Side-chain changes in a minibinder against MobA

The target was molybdopterin-guanine dinucleotide biosynthesis protein MobA, from Myxococcota.

Target sequence: MLAGIFVGGKGERLGGVPKGLLRTASGETLVDRWRAIFDELGVAHVLVGEHPAYASLGIETIADHDAEGASSQLGPLGGLVALLEHANRRGALALAVACDMPFVPASLVRRLLTAPDAPIVAPRRADRWETFFARHDASAVLPVARAHVAARTRALQALFDAAGAQALPLEPGEERALDDWDRQDDVATR

Starting binder sequence: NEEIYKELKEKLEIAKEMRKILEEMAEKVKDDKELSAIVEEMLNRVEMAVMQLKMNIKEYEYENQ

Computed backbone of the complex, before any changes:
């Protein structure tokens, strides 16, 4: 199992603000909170996305775009393909999580990790996949993801449908745990 | 408590206003490399402050439903 902590944001100034360094009320950064969960669960992990501010963390980082920025036109699909290729070279399943989900407990991550085999496992809320809280079988998903890259089909919802994603059932109270910190600020986009 | 929540929301509005002013300054100085670098550094700091305040507010709401 290889986890990717997605820290990149397209369209932000100076290569984006390092959202992974925001601190929870307990004083941990968002990245360090995820690292603590993955260390508890024995899961190897990397950052997906580059920023100079992360250099002092001493964590392996994979780029979510090539050096010329060509993969930035793919949005999050580019970073996901990079994670899946890295996991596939290790013969590992991949776990994709967004750094901006501060409420997710280790118990919910464990449920995702131990769910029955499928190409993709993720929660489904209001007919939408949680695309940044998902387990991938890299060898099964890569062919579909590469076809979507070639077709310029950037939406991860379409990838999850095409790859045959299976829903992770949510227990009471878990739905709120998947809330990110940013979404409720933009009430108009609900 | 309620007073802390109100203070966080007030600070967020101030930080957003600072961001807007700095964005206007960035346009005014876009042809000056040194001043642009200074304004961009200030914008990065304000962006982090805005995001941190949003997260503090969200944590309060999460805990107090």
């Amino acid at each position: 199992m290889l986890a990717g902590i997605f820290v990149g944001g397209k369209g932000e100034r100076l290569g984006g603000v390092p959202k992974g360094l925001l601190r929870t009320a307990s004083g941990e950064t968002l990245v360090d909170r995820w690292r603590a969960i993955f260390d508890e669960l024995g899961v190897a992990h990397v950052l997906v996305g580059e920023h100079p501010a992360y250099a002092s963390l001493g964590i392996e980082t994979i780029a979510d775009h090539d050096a010329e920025g060509a993969s930035s036109q793919l949005g999050p699909l580019g970073g996901l393909v990079a994670l899946l290729e890295h996991a596939n070279r290790r013969g590992a399943l991949a776990l994709a999580v967004a750094c901006d989900m501060p409420f997710v407990p280790a118990s919910l991550v464990r449920r995702l990790l131990t769910a029955p085999d499928a190409p993709i496992v993720a929660p489904r809320r209001a007919d939408r996949w949680e695309t940044f809280f998902a387990r991938h079988d890299a060898s099964a998903v890569l062919p579909v993801a590469r076809a979507h890259v070639a077709a310029r089909t950037r939406a991860l919802q379409a990838l999850f449908d095409a790859a045959g994603a299976q829903a992770l059932p949510l227990e009471p109270g878990e739905e709120r745990a998947l809330d990110d910190w940013d979404r409720q600020d933009d009430v108009a986009t609900r | 408590n309620e007073e802390i929540y109100k203070e966080l929301k007030e600070k967020l509005e101030i930080a957003k206003e600072m961001r807007k002013i700095l964005e206007e300054m960035a346009e005014k100085v876009k042809d000056d490399k040194e001043l642009s670098a200074i304004v961009e550094e200030m914008l990065n700091r304000v962006e982090m402050a805005v995001m941190q305040l949003k997260m503090n507010i969200k944590e309060y709401e999460y805990e107090n439903q």

None of these binders was made or assayed, and all structures and effects on binding are predictions.

Mutant 1. In the binder's second helix, glutamine 52 was changed to aspartate and methionine 55 to isoleucine. Gln52 had rested on target Leu22 and hydrogen-bonded to the Arg23 backbone, while Met55 had touched target Leu22, Arg23, Thr24, Leu30 and Trp181. Predicted affinity decreased sharply from that of the starting design. The mutant could not be placed reliably on the target, so no contacts were available to explain the loss or assign it to either change.

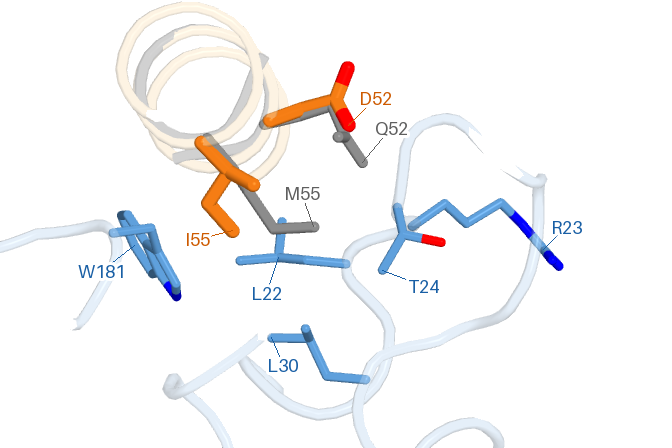
Glutamine 52 to aspartate and methionine 55 to isoleucine, overlaid on the starting pose, with old side chains gray, new ones orange, and target Leu22, Arg23, Thr24, Leu30 and Trp181 blue. Throughout, dashed lines are the polar contacts of just the one model drawn; the description keeps to bonds found in a majority of the models.

Mutant 2. Methionine 55, which lay against target Leu22, Arg23, Thr24, Leu30 and Trp181, was changed to leucine. This was predicted to strengthen binding greatly, and the mutant became the best design so far. Leu55 had a narrower set of partners, target Pro102 and Trp181. Leucine is less flexible than methionine and may have fitted this nonpolar spot with less loss of freedom.

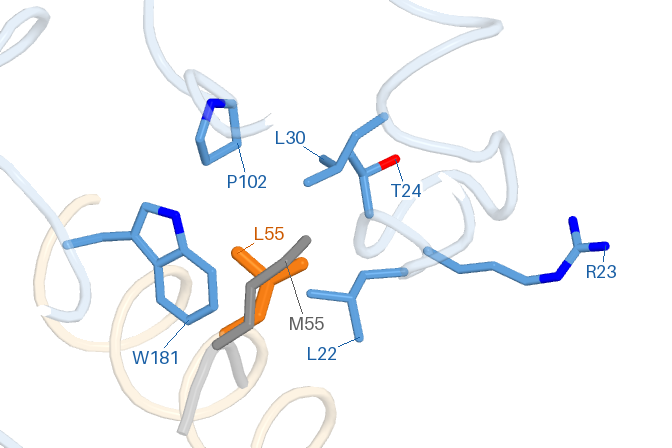
Methionine 55 to leucine, among target Leu22, Leu30, Pro102 and Trp181.

Mutant 3. Glutamate 40, a second-helix residue with no lasting target contact in the best design so far, was changed to glutamine. Predicted affinity stayed about level, and the change was dropped. Gln40 also lacked a consistent partner, suggesting that the charge here mattered little.

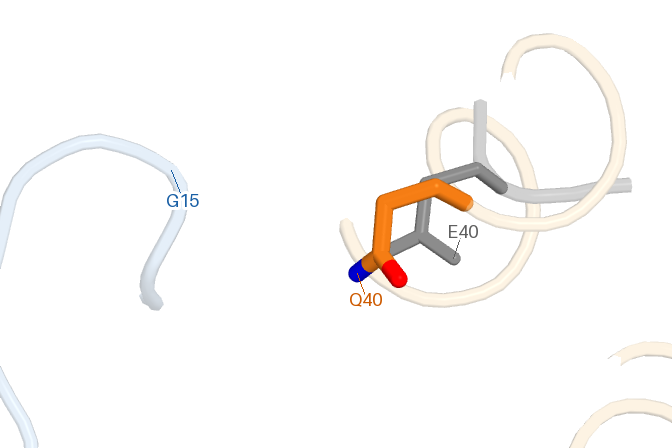
Glutamate 40 to glutamine, with target Gly15.

Mutant 4. Two changes were made in the second helix, asparagine 44 to leucine and methionine 48 to phenylalanine. Asn44 had grazed target Val17, and Met48 had covered Val17, Pro18, Leu21 and Leu22. The pair was predicted to boost binding, and both were carried forward with Leu55. Leu44 settled against target Val17, while Phe48 kept the methionine's partners. Fuller coverage of this hydrophobic patch was a likely reason, although the share of each change was unknown.

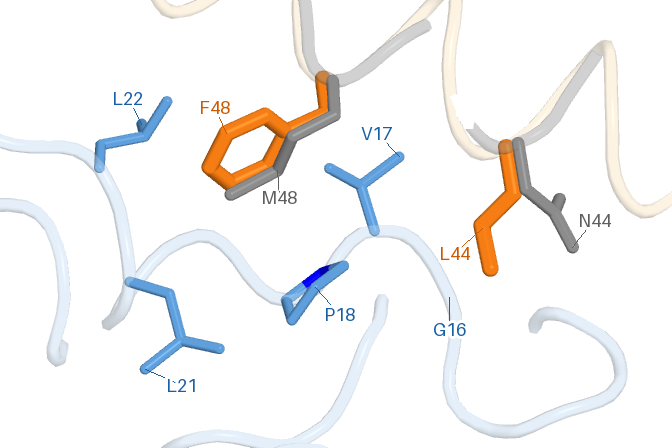
Asparagine 44 to leucine and methionine 48 to phenylalanine, beside target Val17, Pro18, Leu21 and Leu22.

Mutant 5. Along the same helix, glutamate 47 was changed to aspartate and glutamate 59 to lysine. Glu47 had leaned on target Val17; Glu59 had touched target Thr24, Ala25 and Phe103 and hydrogen-bonded to the Ala25 backbone. By the score, the mutant was far inferior to the best design so far. Lys59 lost both Thr24 and the hydrogen bond, a plausible cost since its side chain cannot accept one. Asp47 kept Val17 and, like binder Glu40, formed a salt bridge with target Arg13, which binder Leu43 now touched too. Binder Lys54 also paired with target Asp182, but these gains evidently did not compensate.

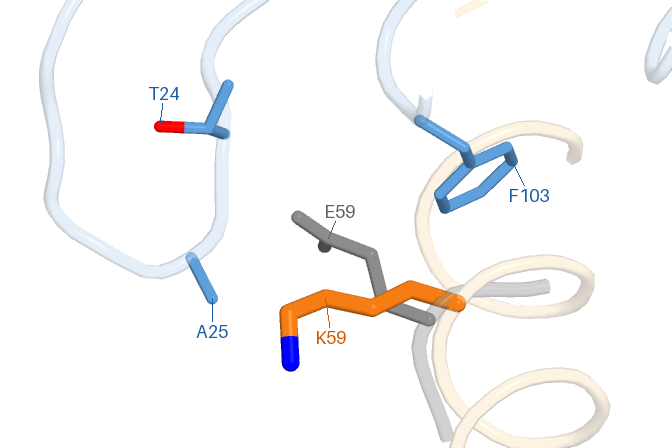
Glutamate 59 to lysine, with target Thr24, Ala25 and Phe103.

Mutant 6. Glutamine 65, which brushed target Arg176 from the binder's C-terminal loop, was changed to phenylalanine. The change was predicted to leave binding much as it was, and was not kept. The Phe65 backbone hydrogen-bonded to Arg176, and binder Glu40 formed a salt bridge with target Arg13. Both contacts were perhaps too exposed to add much.

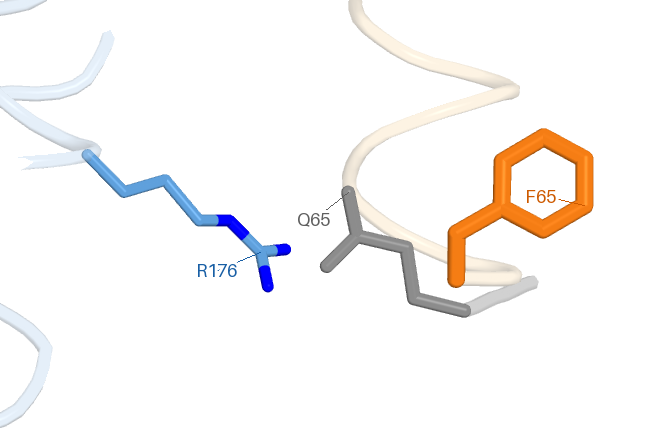
Glutamine 65 to phenylalanine, beside target Arg176.

Mutant 7. Lysine 16 to leucine, in the first helix, was combined with phenylalanine 48 to tyrosine. Lys16 had made a salt bridge with target Asp185, and Phe48 had lain across target Val17, Pro18, Leu21 and Leu22. Together the changes were predicted to weaken binding severely. Leu16 found no stable partner, and Tyr48 no longer reached Leu21. Binder Leu55 exchanged target Pro102 for Leu22 and Leu30. The missing salt bridge, a polar hydroxyl on a nonpolar patch, or both could have been responsible.

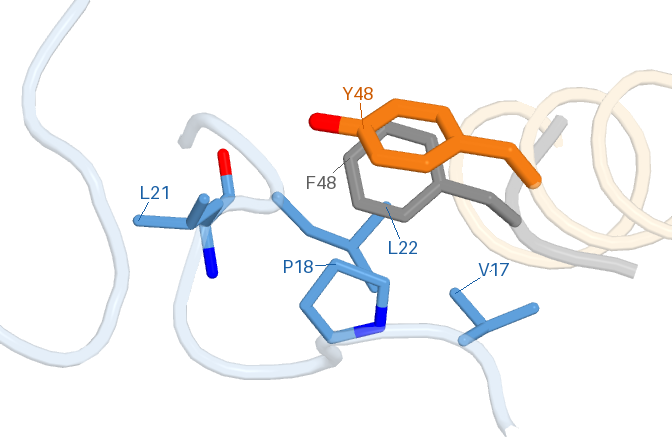
Phenylalanine 48 to tyrosine, with target Val17, Pro18, Leu21 and Leu22.

Mutant 8. In the second helix, alanine 49 was changed to aspartate and tyrosine 62 to phenylalanine. Ala49 had made no persistent target contact, whereas Tyr62 had rested on target Phe103 and Arg176 and hydrogen-bonded to the latter's backbone. The mutant was comparable by the score and was set aside. Asp49 remained unengaged, and Phe62 kept both neighbors without the hydrogen bond, suggesting that the hydroxyl was dispensable.

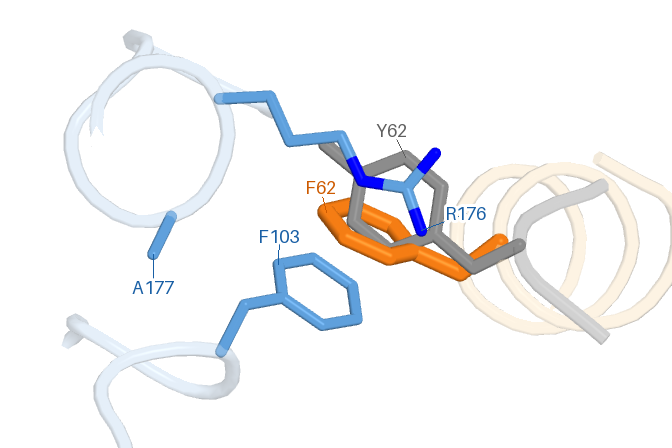
Tyrosine 62 to phenylalanine, near target Phe103, Arg176 and Ala177.

Mutant 9. Methionine 51 was changed to arginine. From the middle of the second helix it had touched target Val17, Lys19, Leu22 and Trp181. Predicted affinity decreased. Arg51 still met Lys19 and Leu22 and gained a salt bridge with target Asp182, but it gave up Val17 and Trp181 and brought its positive charge close to that of Lys19. Repulsion and lost hydrophobic contact probably outweighed the new ion pair.

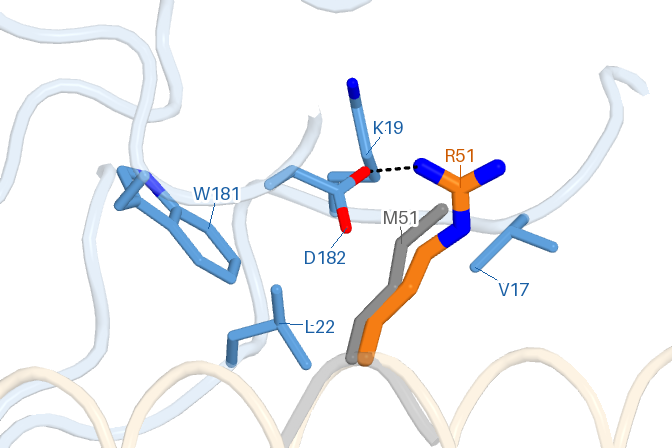
Methionine 51 to arginine, among target Val17, Lys19, Leu22, Trp181 and Asp182.

Mutant 10. The terminal glutamine 65, in only glancing contact with target Arg176, was changed to tryptophan. There was little difference in predicted affinity, so glutamine stayed. Trp65 did lie against Arg176, but a chain end may be too mobile to profit from such contact.

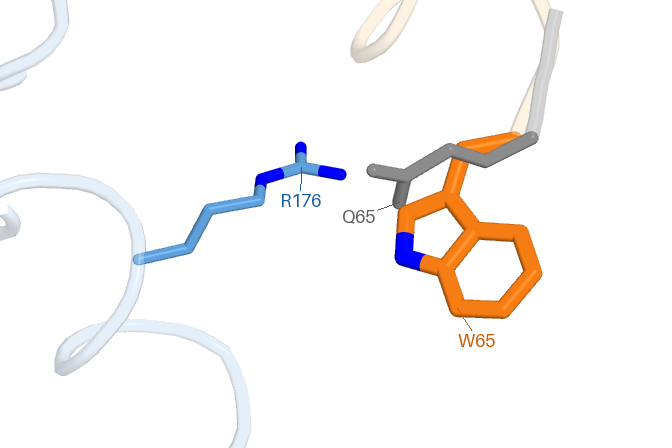
Glutamine 65 to tryptophan, beside target Arg176.

Mutant 11. Glutamate 59 was changed to histidine. The glutamate had contacted target Thr24, Ala25 and Phe103, with a hydrogen bond to the Ala25 backbone. This change was predicted to diminish binding. His59 touched only Ala25 and made no hydrogen bond. With no second change involved, the result suggested that glutamate's reach and its carboxylate acceptor suited this target loop.

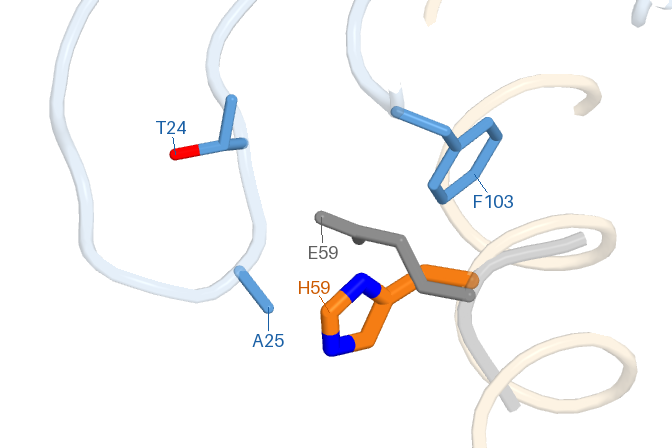
Glutamate 59 to histidine, with target Thr24, Ala25 and Phe103.

Mutant 12. Leucine 55, seated on target Pro102, Phe103 and Trp181 in the best design so far, was changed to valine. The mutant was inferior by the score. Val55 touched target Leu22 and Trp181 but neither Pro102 nor Phe103. Valine is shorter and less favorable in a helix, and either property could explain the loss. New contacts from binder Lys54 to target Asp182 and from binder Lys58 to target Asp179 did not offset it.

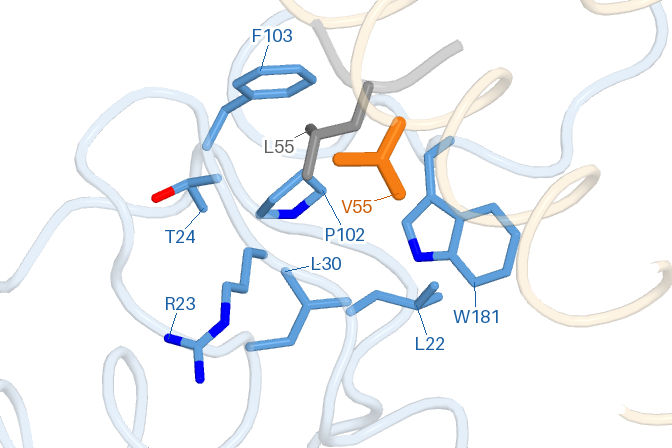
Leucine 55 to valine, among target Leu22, Pro102, Phe103 and Trp181.

Mutant 13. Valine 50, a second-helix residue with no regular partner on the target, was changed to isoleucine. Binding was predicted to be essentially unaltered, and valine was retained. Ile50 likewise stayed clear of the target, which probably explained the tolerance. A salt bridge between binder Glu40 and target Arg13 appeared, again without evident benefit.

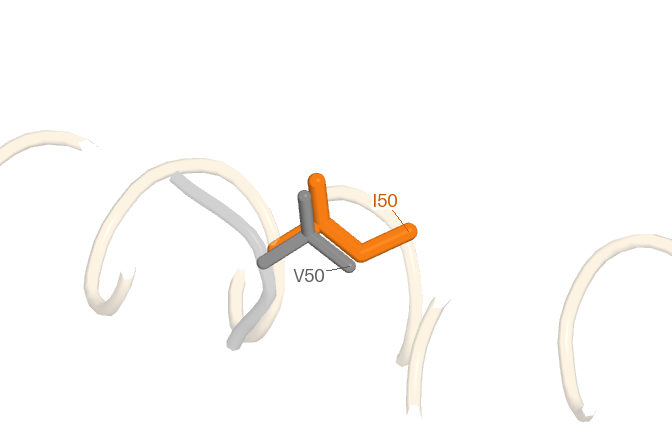
Valine 50 to isoleucine, with no target residue near enough to show.

Mutant 14. This mutant joined lysine 54 to methionine with glutamate 59 to valine. Lys54 had lain along target Trp181 and Asp182 and formed a salt bridge with Asp185; Glu59 had met target Thr24, Ala25 and Phe103 and bonded to the Ala25 backbone. A large decrease in predicted affinity followed. Met54 preserved the packing but not the salt bridge, and Val59 touched only Phe103, while binder Leu55 added target Leu22 and Leu30. Removing polar anchors at both positions was the likely cause, though their separate costs were unresolved.

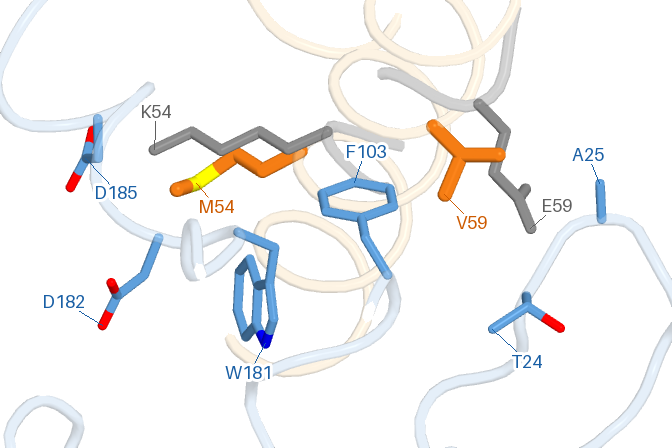
Lysine 54 to methionine and glutamate 59 to valine, with target Thr24, Ala25, Phe103, Trp181, Asp182 and Asp185.

Mutant 15. Glutamate 40 was changed to glutamine and tyrosine 62 to phenylalanine. Glu40 had skimmed target Leu14, and Tyr62 had touched target Phe103 and Arg176, bonding to the arginine's backbone. Neither superior nor inferior by the score, the mutant was not carried forward. Gln40 rested on target Arg13, while Phe62 kept its neighbors and hydrogen-bonded to Arg176 through its own backbone. An aromatic ring without a hydroxyl again seemed sufficient.

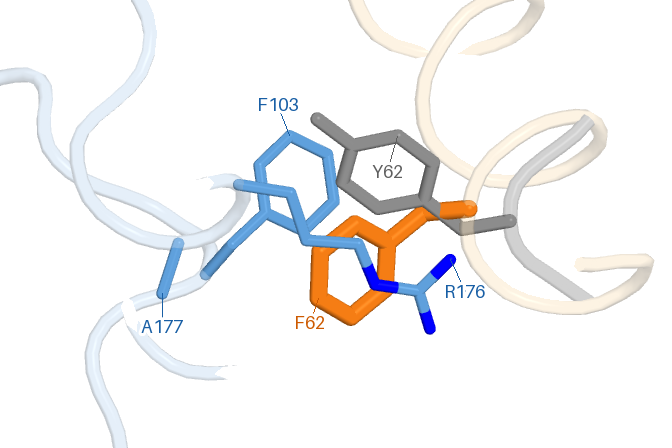
Tyrosine 62 to phenylalanine, with target Phe103, Arg176 and Ala177.

Mutant 16. Phenylalanine 48, which covered target Val17, Pro18, Leu21 and Leu22, was changed to tryptophan. The larger ring was predicted to weaken binding. Trp48 reached the same residues, but binder Leu44 lost its hold on Val17. Binder Lys54 gained a salt bridge with target Asp182, and binder Leu55 gained target Leu22 and Leu30. The extra bulk may have nudged the helix into a less favorable position.

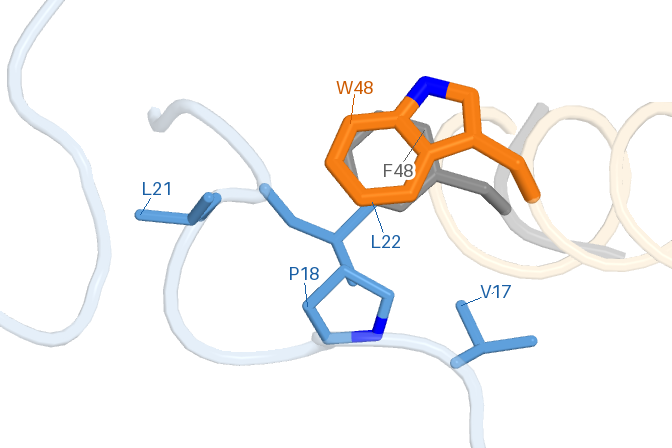
Phenylalanine 48 to tryptophan, beside target Val17, Pro18, Leu21 and Leu22.

Mutant 17. Phenylalanine 48 was changed to tyrosine and, farther along the helix, lysine 58 to alanine. Phe48 had sat on target Val17, Pro18, Leu21 and Leu22, and Lys58 against target Phe103 and Trp181. The combination was predicted to diminish binding. Tyr48 hydrogen-bonded to the Leu21 backbone but packed against only Val17 and Leu22, while Ala58 still touched both aromatic residues. Binder Lys54 and Leu55 gained the same contacts as in mutant 16. Poorer coverage of the patch would fit both tyrosine mutants, although neither isolated that change, and alanine's smaller surface may also have contributed.

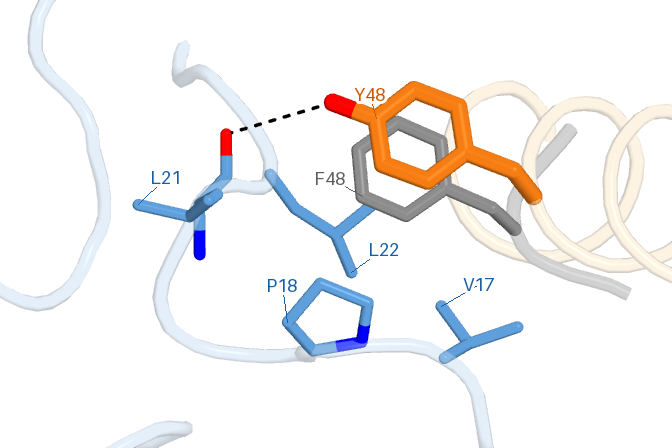
Phenylalanine 48 to tyrosine, near target Val17, Pro18, Leu21 and Leu22.

Mutant 18. Leucine 55, in contact with target Pro102, Phe103 and Trp181, was changed to arginine. Predicted affinity decreased steeply. Arg55 touched target Thr24 and Trp181, hydrogen-bonded to the Arg23 backbone and formed a salt bridge with Asp100. However, it left Pro102 and Phe103, and binder Lys58 and Glu59 lost Phe103 as well, though Glu59 gained Trp181. The polar bonds probably could not repay the disrupted packing and the cost of putting a charge among nonpolar residues.

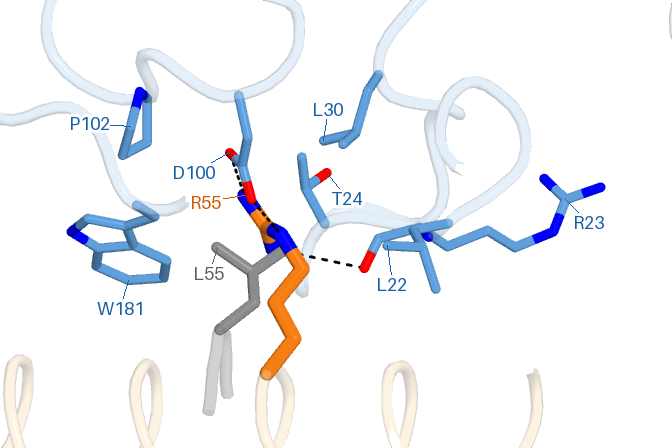
Leucine 55 to arginine, among target Arg23, Thr24, Asp100, Pro102 and Trp181.

The best design overall was mutant 4, which carried asparagine 44 to leucine, methionine 48 to phenylalanine and methionine 55 to leucine. It was far superior to the start by the score, and its interface was predicted with confidence.

Final binder sequence: NEEIYKELKEKLEIAKEMRKILEEMAEKVKDDKELSAIVEEMLLRVEFAVMQLKLNIKEYEYENQ

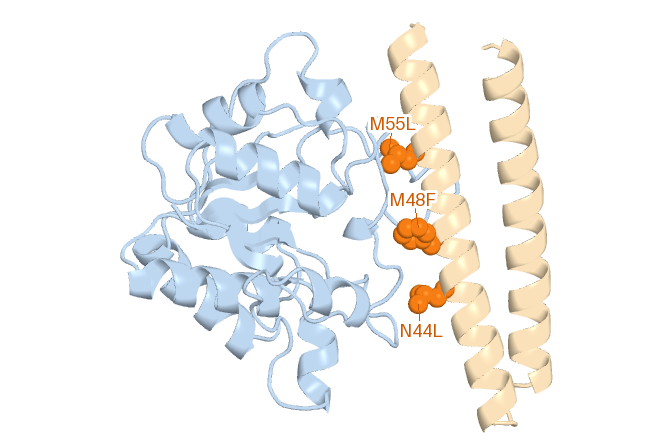
The whole final complex, with the target pale blue, the binder pale orange and the side chains that differ from the start as orange spheres.

The predictions favored a helix with a hydrophobic stripe of well-matched side chains. Binder position 55 gave the clearest evidence: leucine, set against target Pro102, Phe103 and Trp181, outranked methionine, valine and arginine. Binder Leu44 and Phe48, favored as a pair, covered the target patch from Val17 to Leu22, while binder Met51 spanned the gap from that patch to Trp181.

Around the stripe, the predictions favored glutamate at binder position 59, bonded to the target Ala25 backbone. They also supported keeping binder Gln52 at the target Arg23 backbone, Lys16 and Lys54 near target Asp185, Glu47 on target Val17, and Lys58 against target Phe103 and Trp181, although each was changed only alongside another residue. Position 62 accepted tyrosine or phenylalanine, and the changes tried at 40, 49, 50 and 65 made little difference.

The models disfavored arginine at 51 or 55, the shorter valine at 55, rings bulkier or more polar than phenylalanine at 48, and every replacement tried at 59. In these predictions, new salt bridges did not make up for lost hydrophobic fit or for the lost hydrogen bond to target Ala25.